Biochemist: The target is a bacterial S-adenosylmethionine decarboxylase proenzyme: MEPVGHHYIAEGSGCNADAIGRVETVEQILVRAAEIAGVTVWSISFHRFSPNGVSGVVVISESHLSVHTWPEYGYVALDIFTCGNTAKPEAAVQYALKEFGASSMHITEVTRGLEEGDRQFFHSIVTWEELLPGKEGQKRAKPARRPRVKGRRRARAR

The starting minibinder is: MSRRSRAAAEEERRIAAMARNVNQLRQILRQIARQLSPEDQAALREAFALADEIEARLRAPGGRVDEEVREIFRELRRAVLELQREVHRRAHQ

Backbone model:
């Protein structure tokens, strides 16, 4: 497999504080984002981030998704790295930030693992912003059930 | 404020954000243009043409950030990334 990958780094602003302050909600949204990206989830780890936020990671077959939230600022820091050209990481970013209720996002797309010369590697980048539909963001009625993805079982995918 | 007025204000904000996006990519294109070879000039002209097309669509009566504008913007992002790669490749030859 070639080492080329696509890494999206996104700031979500104006997010719904309740949605981004609940571990179960953030976990469900990130696992669904991985499904939308078309990647295989191996394991997950989501925890409270002091004082009120969530930190989490979704390990996928060839990369990851990660998230940190600051409900008191309505802010989400999200990144999604996928290898190859078949995954849809931009769609996953769009999904996750819309579900967090973001009113805007600021995105950097990084193409990584570009090789030139004698095994020298570099990346190229582009950054942009988007405004989302957005009075008060999307409200969530209640947290969804914990996703069925189990780290041990899914982490042993070949 | 009516629903129409709110929708128009929201669209004006979306247009302003897209205009900022396009302007940032034009600045990148101007910066790297000095480092590109003659072989890259057609691709550079095409990238500027994509930026021009977005702006023309947004300035037209009834212009808005619709799916066609978003597609052109994706093409512009790809063109910029490819040209940045060419600058880096030539620096390492």
């Amino acid at each position: 497999m070639e080492p080329v990958g696509h890494h999206y780094i996104a700031e979500g602003s104006g997010c719904n504080a309740d949605a981004i302050g609940r571990v179960e909600t953030v976990e469900q949204i990130l696992v669904r984002a991985a499904e939308i990206a078309g990647v295989t989830v191996w394991s997950i780890s989501f925890h409270r981030f002091s004082p009120n936020g969530v930190s989490g990671v979704v390990v996928i077959s060839e990369s990851h998704l990660s998230v940190h939230t600051w409900p008191e600022y309505g802010y989400v820091a999200l990144d999604i790295f996928t290898c190859g050209n078949t995954a849809k990481p931009e769609a996953a970013v769009q999904y996750a930030l819309k579900e967090f209720g973001a009113s805007s996002m600021h995105i950097t797309e990084v193409t990584r693992g570009l090789e030139e010369g004698d095994r020298q590697f570099f990346h190229s980048i582009v950054t942009w912003e988007e405004l989302l539909p957005g009075k008060e963001g999307q409200k969530r009625a209640k947290p969804a059930r914990r996703p069925r993805v189990k780290g041990r079982r899914r982490a042993r995918a070949r | 404020m009516s629903r129409r007025s709110r929708a128009a204000a929201e669209e004006e904000r979306r247009i302003a954000a897209m205009a900022r996006n396009v302007n940032q990519l034009r600045q990148i294109l101007r910066q790297i243009a000095r480092q590109l070879s003659p072989e890259d000039q057609a691709a550079l002209r095409e990238a500027f043409a994509l930026a021009d097309e977005i702006e023309a669509r947004l300035r037209a009566p009834g212009g808005r950030v619709d799916e066609e504008v978003r597609e052109i913007f994706r093409e512009l992002r790809r063109a910029v990334l490819e040209l940045q790669r060419e600058v880096h490749r030539r620096a390492h030859q």

Structural biologist: All structures and effects of substitutions here are computed predictions, not measurements.

Biochemist: Binder Arg85 lies against the target's Leu114 and Phe122 and forms a salt bridge with its Glu116. Could R85W give the binder a tighter hold?

Structural biologist: Yes, a much tighter predicted hold, so this mutant becomes the baseline. Trp85 contacts target Leu114, Glu115, Glu116 and Phe122, while binder Arg14 reaches target Leu131 and binder Arg74 pairs with target Glu90. The broad indole probably covers the hydrophobic patch well enough to outweigh the lost salt bridge.

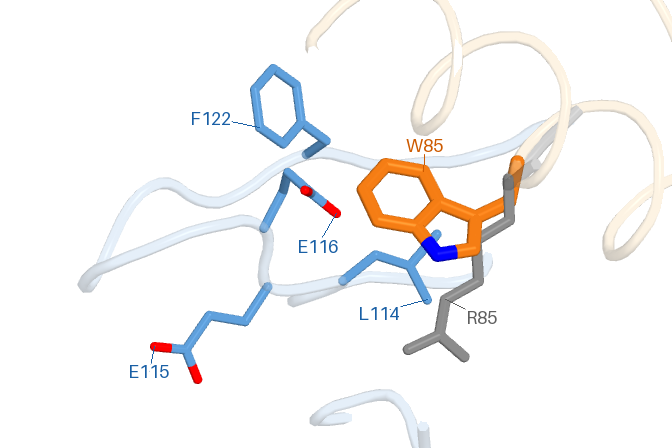
R85W is shown with the old side chain gray, the new one orange, and target Leu114, Glu115, Glu116 and Phe122 blue. The close-ups each come from a single predicted structure, whose polar contacts are dashed; the text goes by what most predictions agree on, which may be fewer bonds.

Biochemist: Binder Asn21 touches target Trp128 and hydrogen-bonds to the Glu129 backbone. Binder Arg77 pairs with target Glu90 and Glu109 and rests on Val126 and Trp128. Does N21S/R77E tend to improve or spoil binding?

Structural biologist: It is predicted to spoil it badly, so the baseline stays. No reliable bound arrangement emerges. Glu77 plausibly repels the target's glutamates, though Ser21 may share the blame.

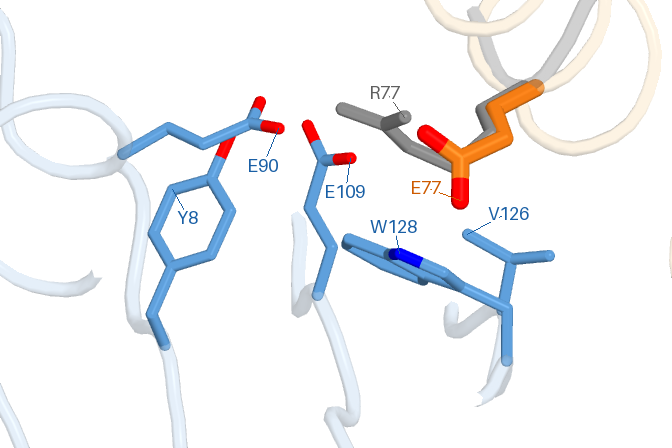
R77E is overlaid on the earlier design's pose beside target Glu90, Glu109, Val126 and Trp128.

Biochemist: Is R77F alone, replacing that same salt-bridging arginine, likely to be harmful?

Structural biologist: Yes, very harmful in the prediction, and the binder cannot be placed with confidence. Phenylalanine offers hydrophobic surface but no charge, suggesting that packing alone is insufficient here.

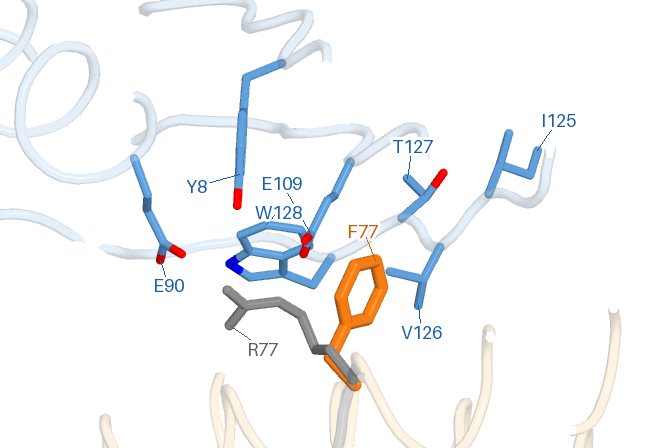
R77F is overlaid on the earlier design's pose near target Glu90, Glu109, Val126 and Trp128.

Biochemist: Binder Arg6 has no lasting contact, and Ala17 touches target Leu131. What's the effect of R6K/A17M?

Structural biologist: Neutral, as modelled, so neither is kept. Lys6 stays free and Met17 meets target Glu129 and Leu131. Binder Arg20 and Arg14 lose their respective contacts with those residues, perhaps cancelling any gain.

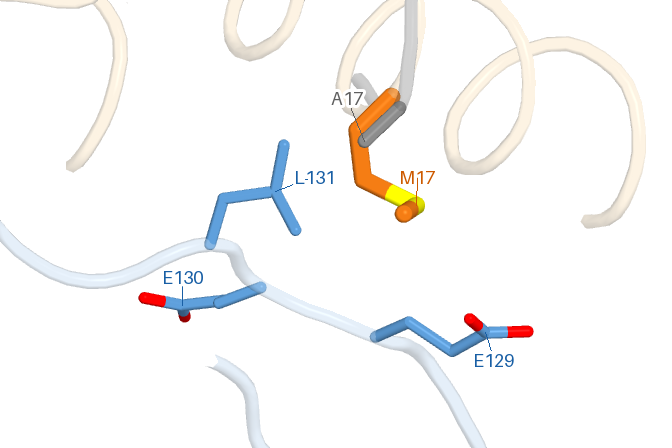
A17M appears beside target Glu129, Glu130 and Leu131.

Biochemist: Binder His88 rests on target Phe122, while binder His92 has no steady partner. If H88Q/H92R were made, would binding suffer?

Structural biologist: No, predicted binding actually improves, and both join the baseline. Arg92 now lies against target Phe122, Gln88 grazes target His123, and Trp85 loses target Glu115. Arginine's reach may let the end of the third helix cover the aromatic ring, but neither substitution is isolated.

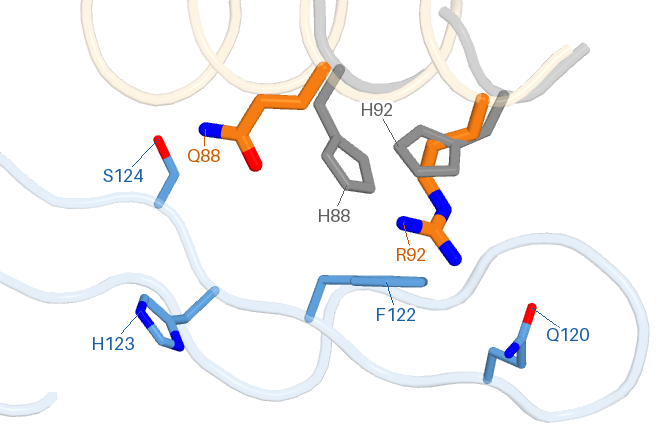
H88Q/H92R appears with target Gln120, Phe122, His123 and Ser124.

Biochemist: Binder Arg74 pairs with target Glu90, and binder Arg78 pairs with target Glu109 and hydrogen-bonds to its Tyr8. Could R74Y/R78H tighten the hold?

Structural biologist: No, the computed hold is looser. Tyr74 only brushes target Tyr8 and Glu90, while His78 hydrogen-bonds to target Glu109. Largely neutral rings probably suit this acidic patch less well than arginines do.

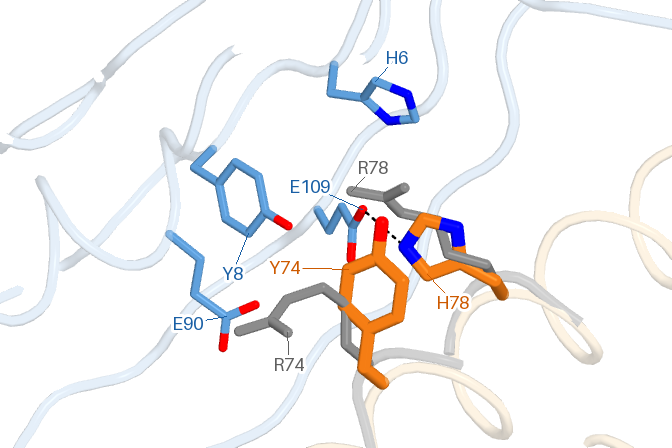
R74Y/R78H appears near target His6, Tyr8, Glu90 and Glu109.

Biochemist: Binder Arg70 forms a salt bridge with target Glu130, as Arg77 does with target Glu90 and Glu109. Does R70N/R77F improve or spoil binding?

Structural biologist: It spoils predicted binding severely, leaving no trustworthy pose. R77F is already very damaging alone, so this says little about Asn70.

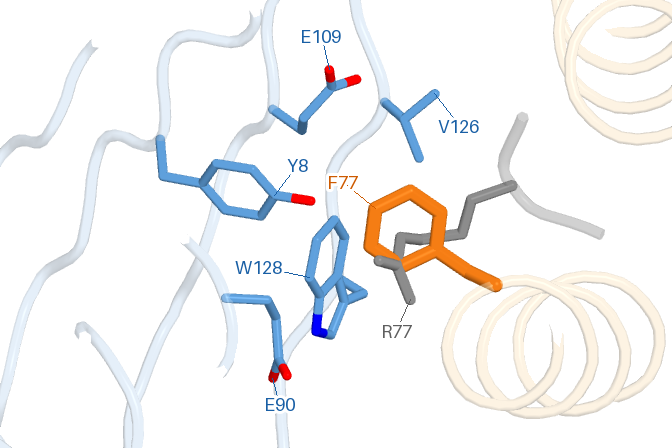
R77F is shown with target Tyr8, Glu90, Glu109, Val126 and Trp128.

Biochemist: Binder Leu25 grazes target Val126, and Trp85 covers target Leu114, Glu116 and Phe122. Is L25Y/W85S likely to be harmful?

Structural biologist: Yes, the expected harm is large. Tyr25 contacts target Val126 and hydrogen-bonds to the Thr127 backbone, but Ser85 scarcely reaches target Leu114 and Ser124. Binder Ala17, Arg70 and Gln84 also lose contacts. Uncovering the hydrophobic patch is the likely cause, although Tyr25 could contribute.

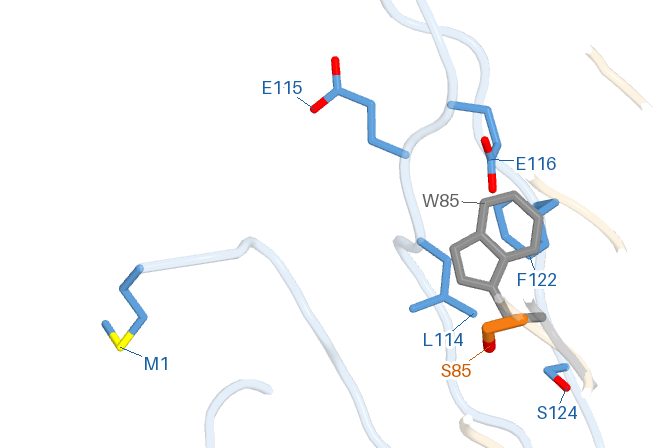
W85S appears beside target Leu114, Glu116, Phe122 and Ser124.

Biochemist: Does R74H alone, changing a partner of target Glu90, make the binder stickier?

Structural biologist: No, it is predicted to be less sticky. His74 still reaches Glu90, but a hydrogen bond replaces the salt bridge. As with the tyrosine mutant, this points to a preference for positive charge.

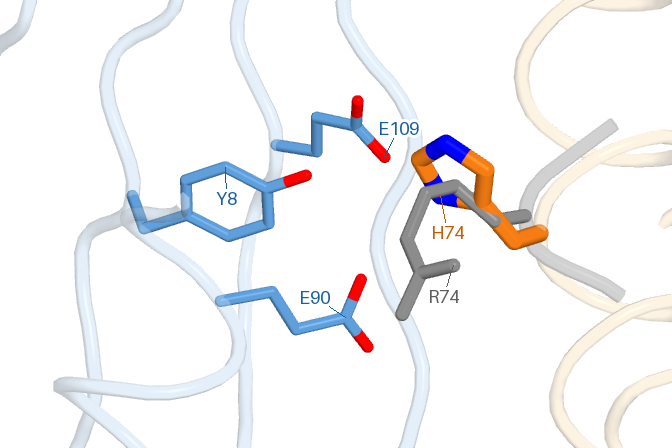
R74H appears with target Tyr8, Glu90 and Glu109.

Biochemist: Binder Arg77 spans target Glu90, Glu109, Val126 and Trp128, and Arg92 leans on target Phe122. Is R77V/R92M stickier?

Structural biologist: No, far less sticky as modelled. Val77 retains target Val126 and Trp128, Met92 meets target Glu116 and Phe122, and binder Arg74 and Val80 add packing. That apparently cannot replace Arg77's salt bridges, though Met92's share is unknown.

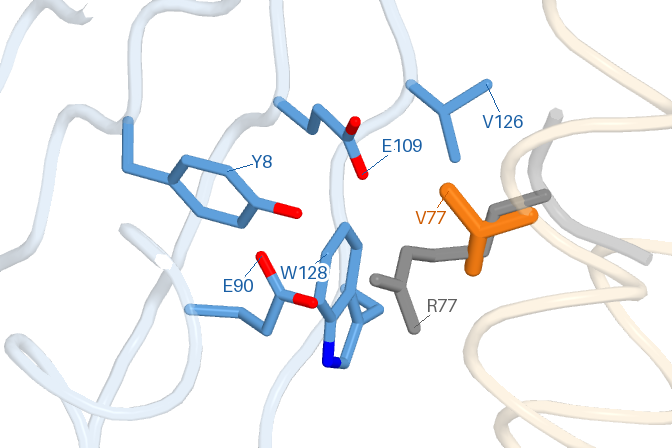
R77V is shown among target Glu90, Glu109, Val126 and Trp128.

Biochemist: Binder Arg14 only skims target Leu131 and Pro133. What's the effect of R14Q?

Structural biologist: Neutral, by prediction, so Arg14 stays. Gln14 settles against target Leu131 and hydrogen-bonds to its backbone, perhaps merely replacing a bond to water.

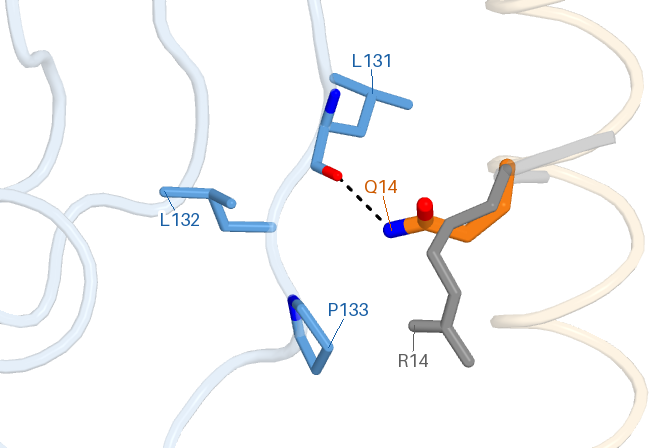
R14Q appears beside target Leu131, Leu132 and Pro133.

Biochemist: The binder's last residue, Gln93, lightly touches target Glu116. Would binding suffer with Q93N?

Structural biologist: No, it is expected to hold steady, and the baseline is unchanged. Asn93 hydrogen-bonds to target Glu116, but a chain end may be too mobile for that to matter.

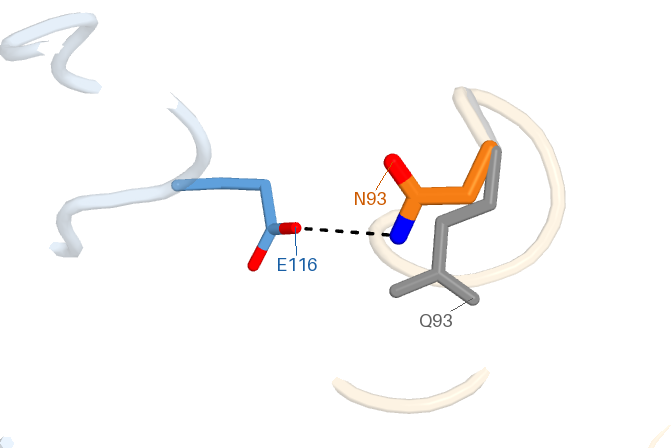
Q93N is shown with target Glu116.

Biochemist: Binder Arg6 now brushes target Glu136, and Phe73 sits against target Trp128. Could R6P/F73S give a tighter hold?

Structural biologist: No, a far looser one is predicted. Neither new residue keeps a steady contact, and binder Gln84 loses its hydrogen bond to target Ser124, although Arg74 gains packing against target Glu90. Losing the aromatic contact probably hurts, and proline may also disturb the first helix.

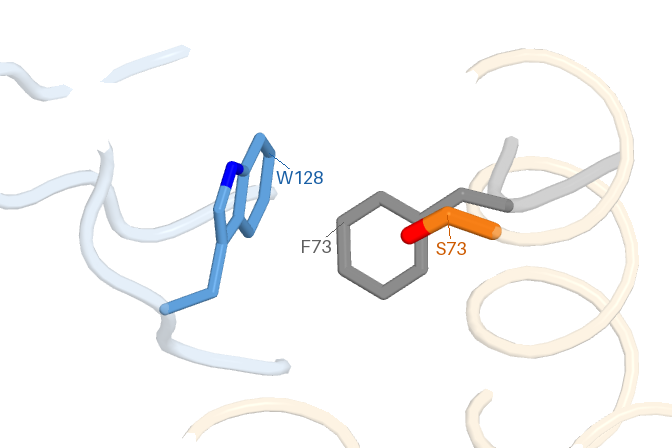
F73S appears beside target Trp128.

Biochemist: Binder Ala17 touches target Leu131, while binder Val87 has no consistent contact. Does A17V/V87A tend to improve or spoil binding?

Structural biologist: It improves computed binding, and this mutant becomes the baseline. Val17 contacts target Glu129 as well as Leu131, while Ala87 stays off the interface. Valine may fill the space without displacing neighbours as methionine seems to, but Ala87 could contribute indirectly.

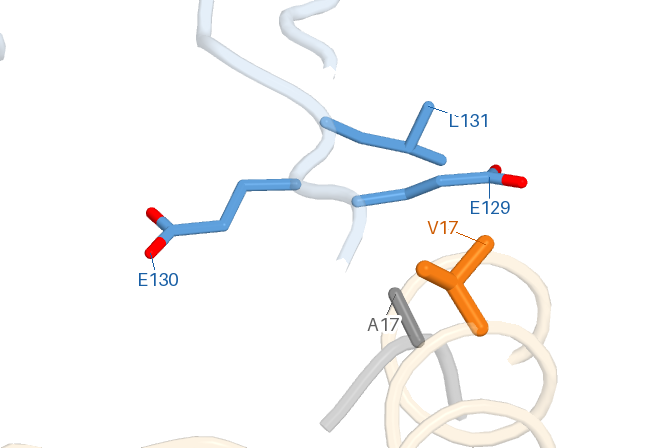
A17V is shown with target Glu129, Glu130 and Leu131.

Biochemist: Binder Phe73 and Arg77 both lean on target Trp128, and the arginine also holds its salt bridges. Is F73Y/R77P likely to be harmful?

Structural biologist: Yes, severely so in the prediction, with no dependable pose. Proline removes the charge and probably distorts the third helix. Tyr73's effect cannot be separated from that.

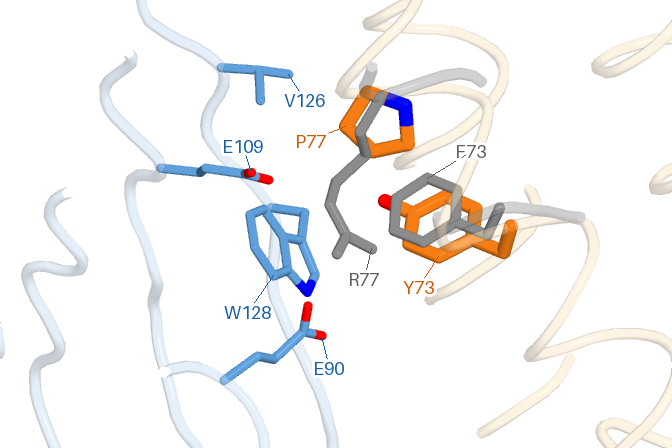
F73Y/R77P is overlaid on the earlier design's pose beside target Glu90, Glu109, Val126 and Trp128.

Biochemist: Binder Arg74 and Arg77 share target Glu90, and Arg77 also pairs with target Glu109. Does R74Y/R77K make the binder stickier?

Structural biologist: No, much less sticky by prediction. Lys77 keeps target Glu90, Val126 and Trp128 but misses Glu109. Tyr74 hardly meets target Glu90, and binder Leu81 loses target Thr111. Arginine's broad guanidinium may span both acids where lysine cannot, though Tyr74 probably costs something too.

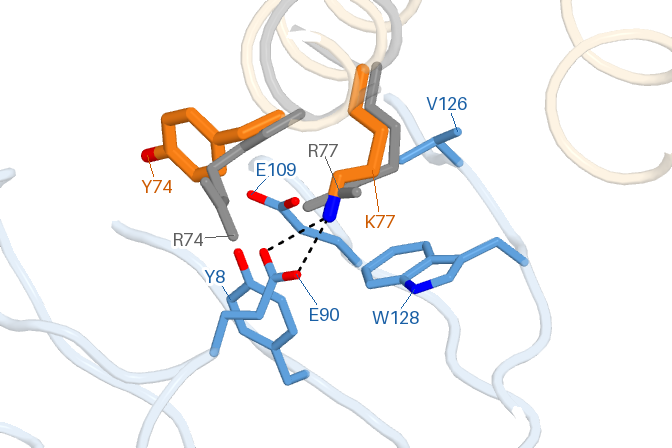
R74Y/R77K appears with target Glu90, Glu109, Val126 and Trp128.

Biochemist: Which design is best overall?

Structural biologist: The one carrying A17V/R85W/V87A/H88Q/H92R. It has a confidently modelled interface and far better predicted binding than the start: MSRRSRAAAEEERRIAVMARNVNQLRQILRQIARQLSPEDQAALREAFALADEIEARLRAPGGRVDEEVREIFRELRRAVLELQWEAQRRARQ

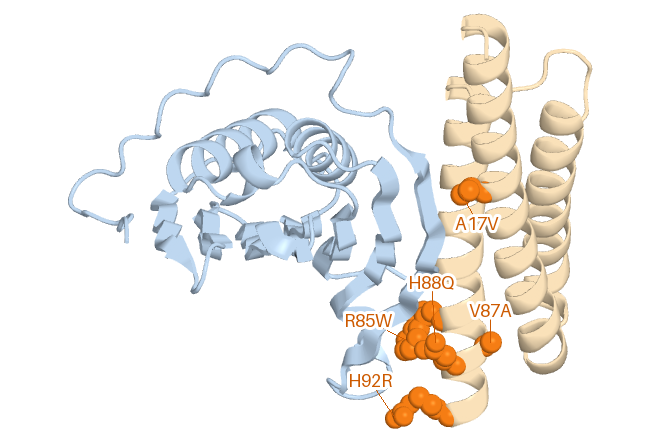
The final complex shows the target pale blue and the binder pale orange, with side chains that differ from the start as orange spheres.

Biochemist: So what does this target want from a binder?

Structural biologist: The predictions favor helices laid against its strands, with arginines facing the acidic patch: Arg77 for target Glu90 and Glu109, supported by Arg74. They favor aromatics over hydrophobic surface, most clearly Trp85 on target Leu114 and Phe122, and probably Phe73 on target Trp128. A compact Val17 near target Leu131 and a long Arg92 by target Phe122 look useful, though each arrives with another substitution. Binder Asn21, Leu81 and Gln84 add hydrogen bonds and packing along the strand, but their individual worth is untested.

The predictions argue against replacing Arg77, even with lysine, removing the charge at 74, shrinking the aromatics or putting proline in the helices. Extra hydrogen bonds at the edges, from binder positions 14 or 93, bring no clear predicted gain.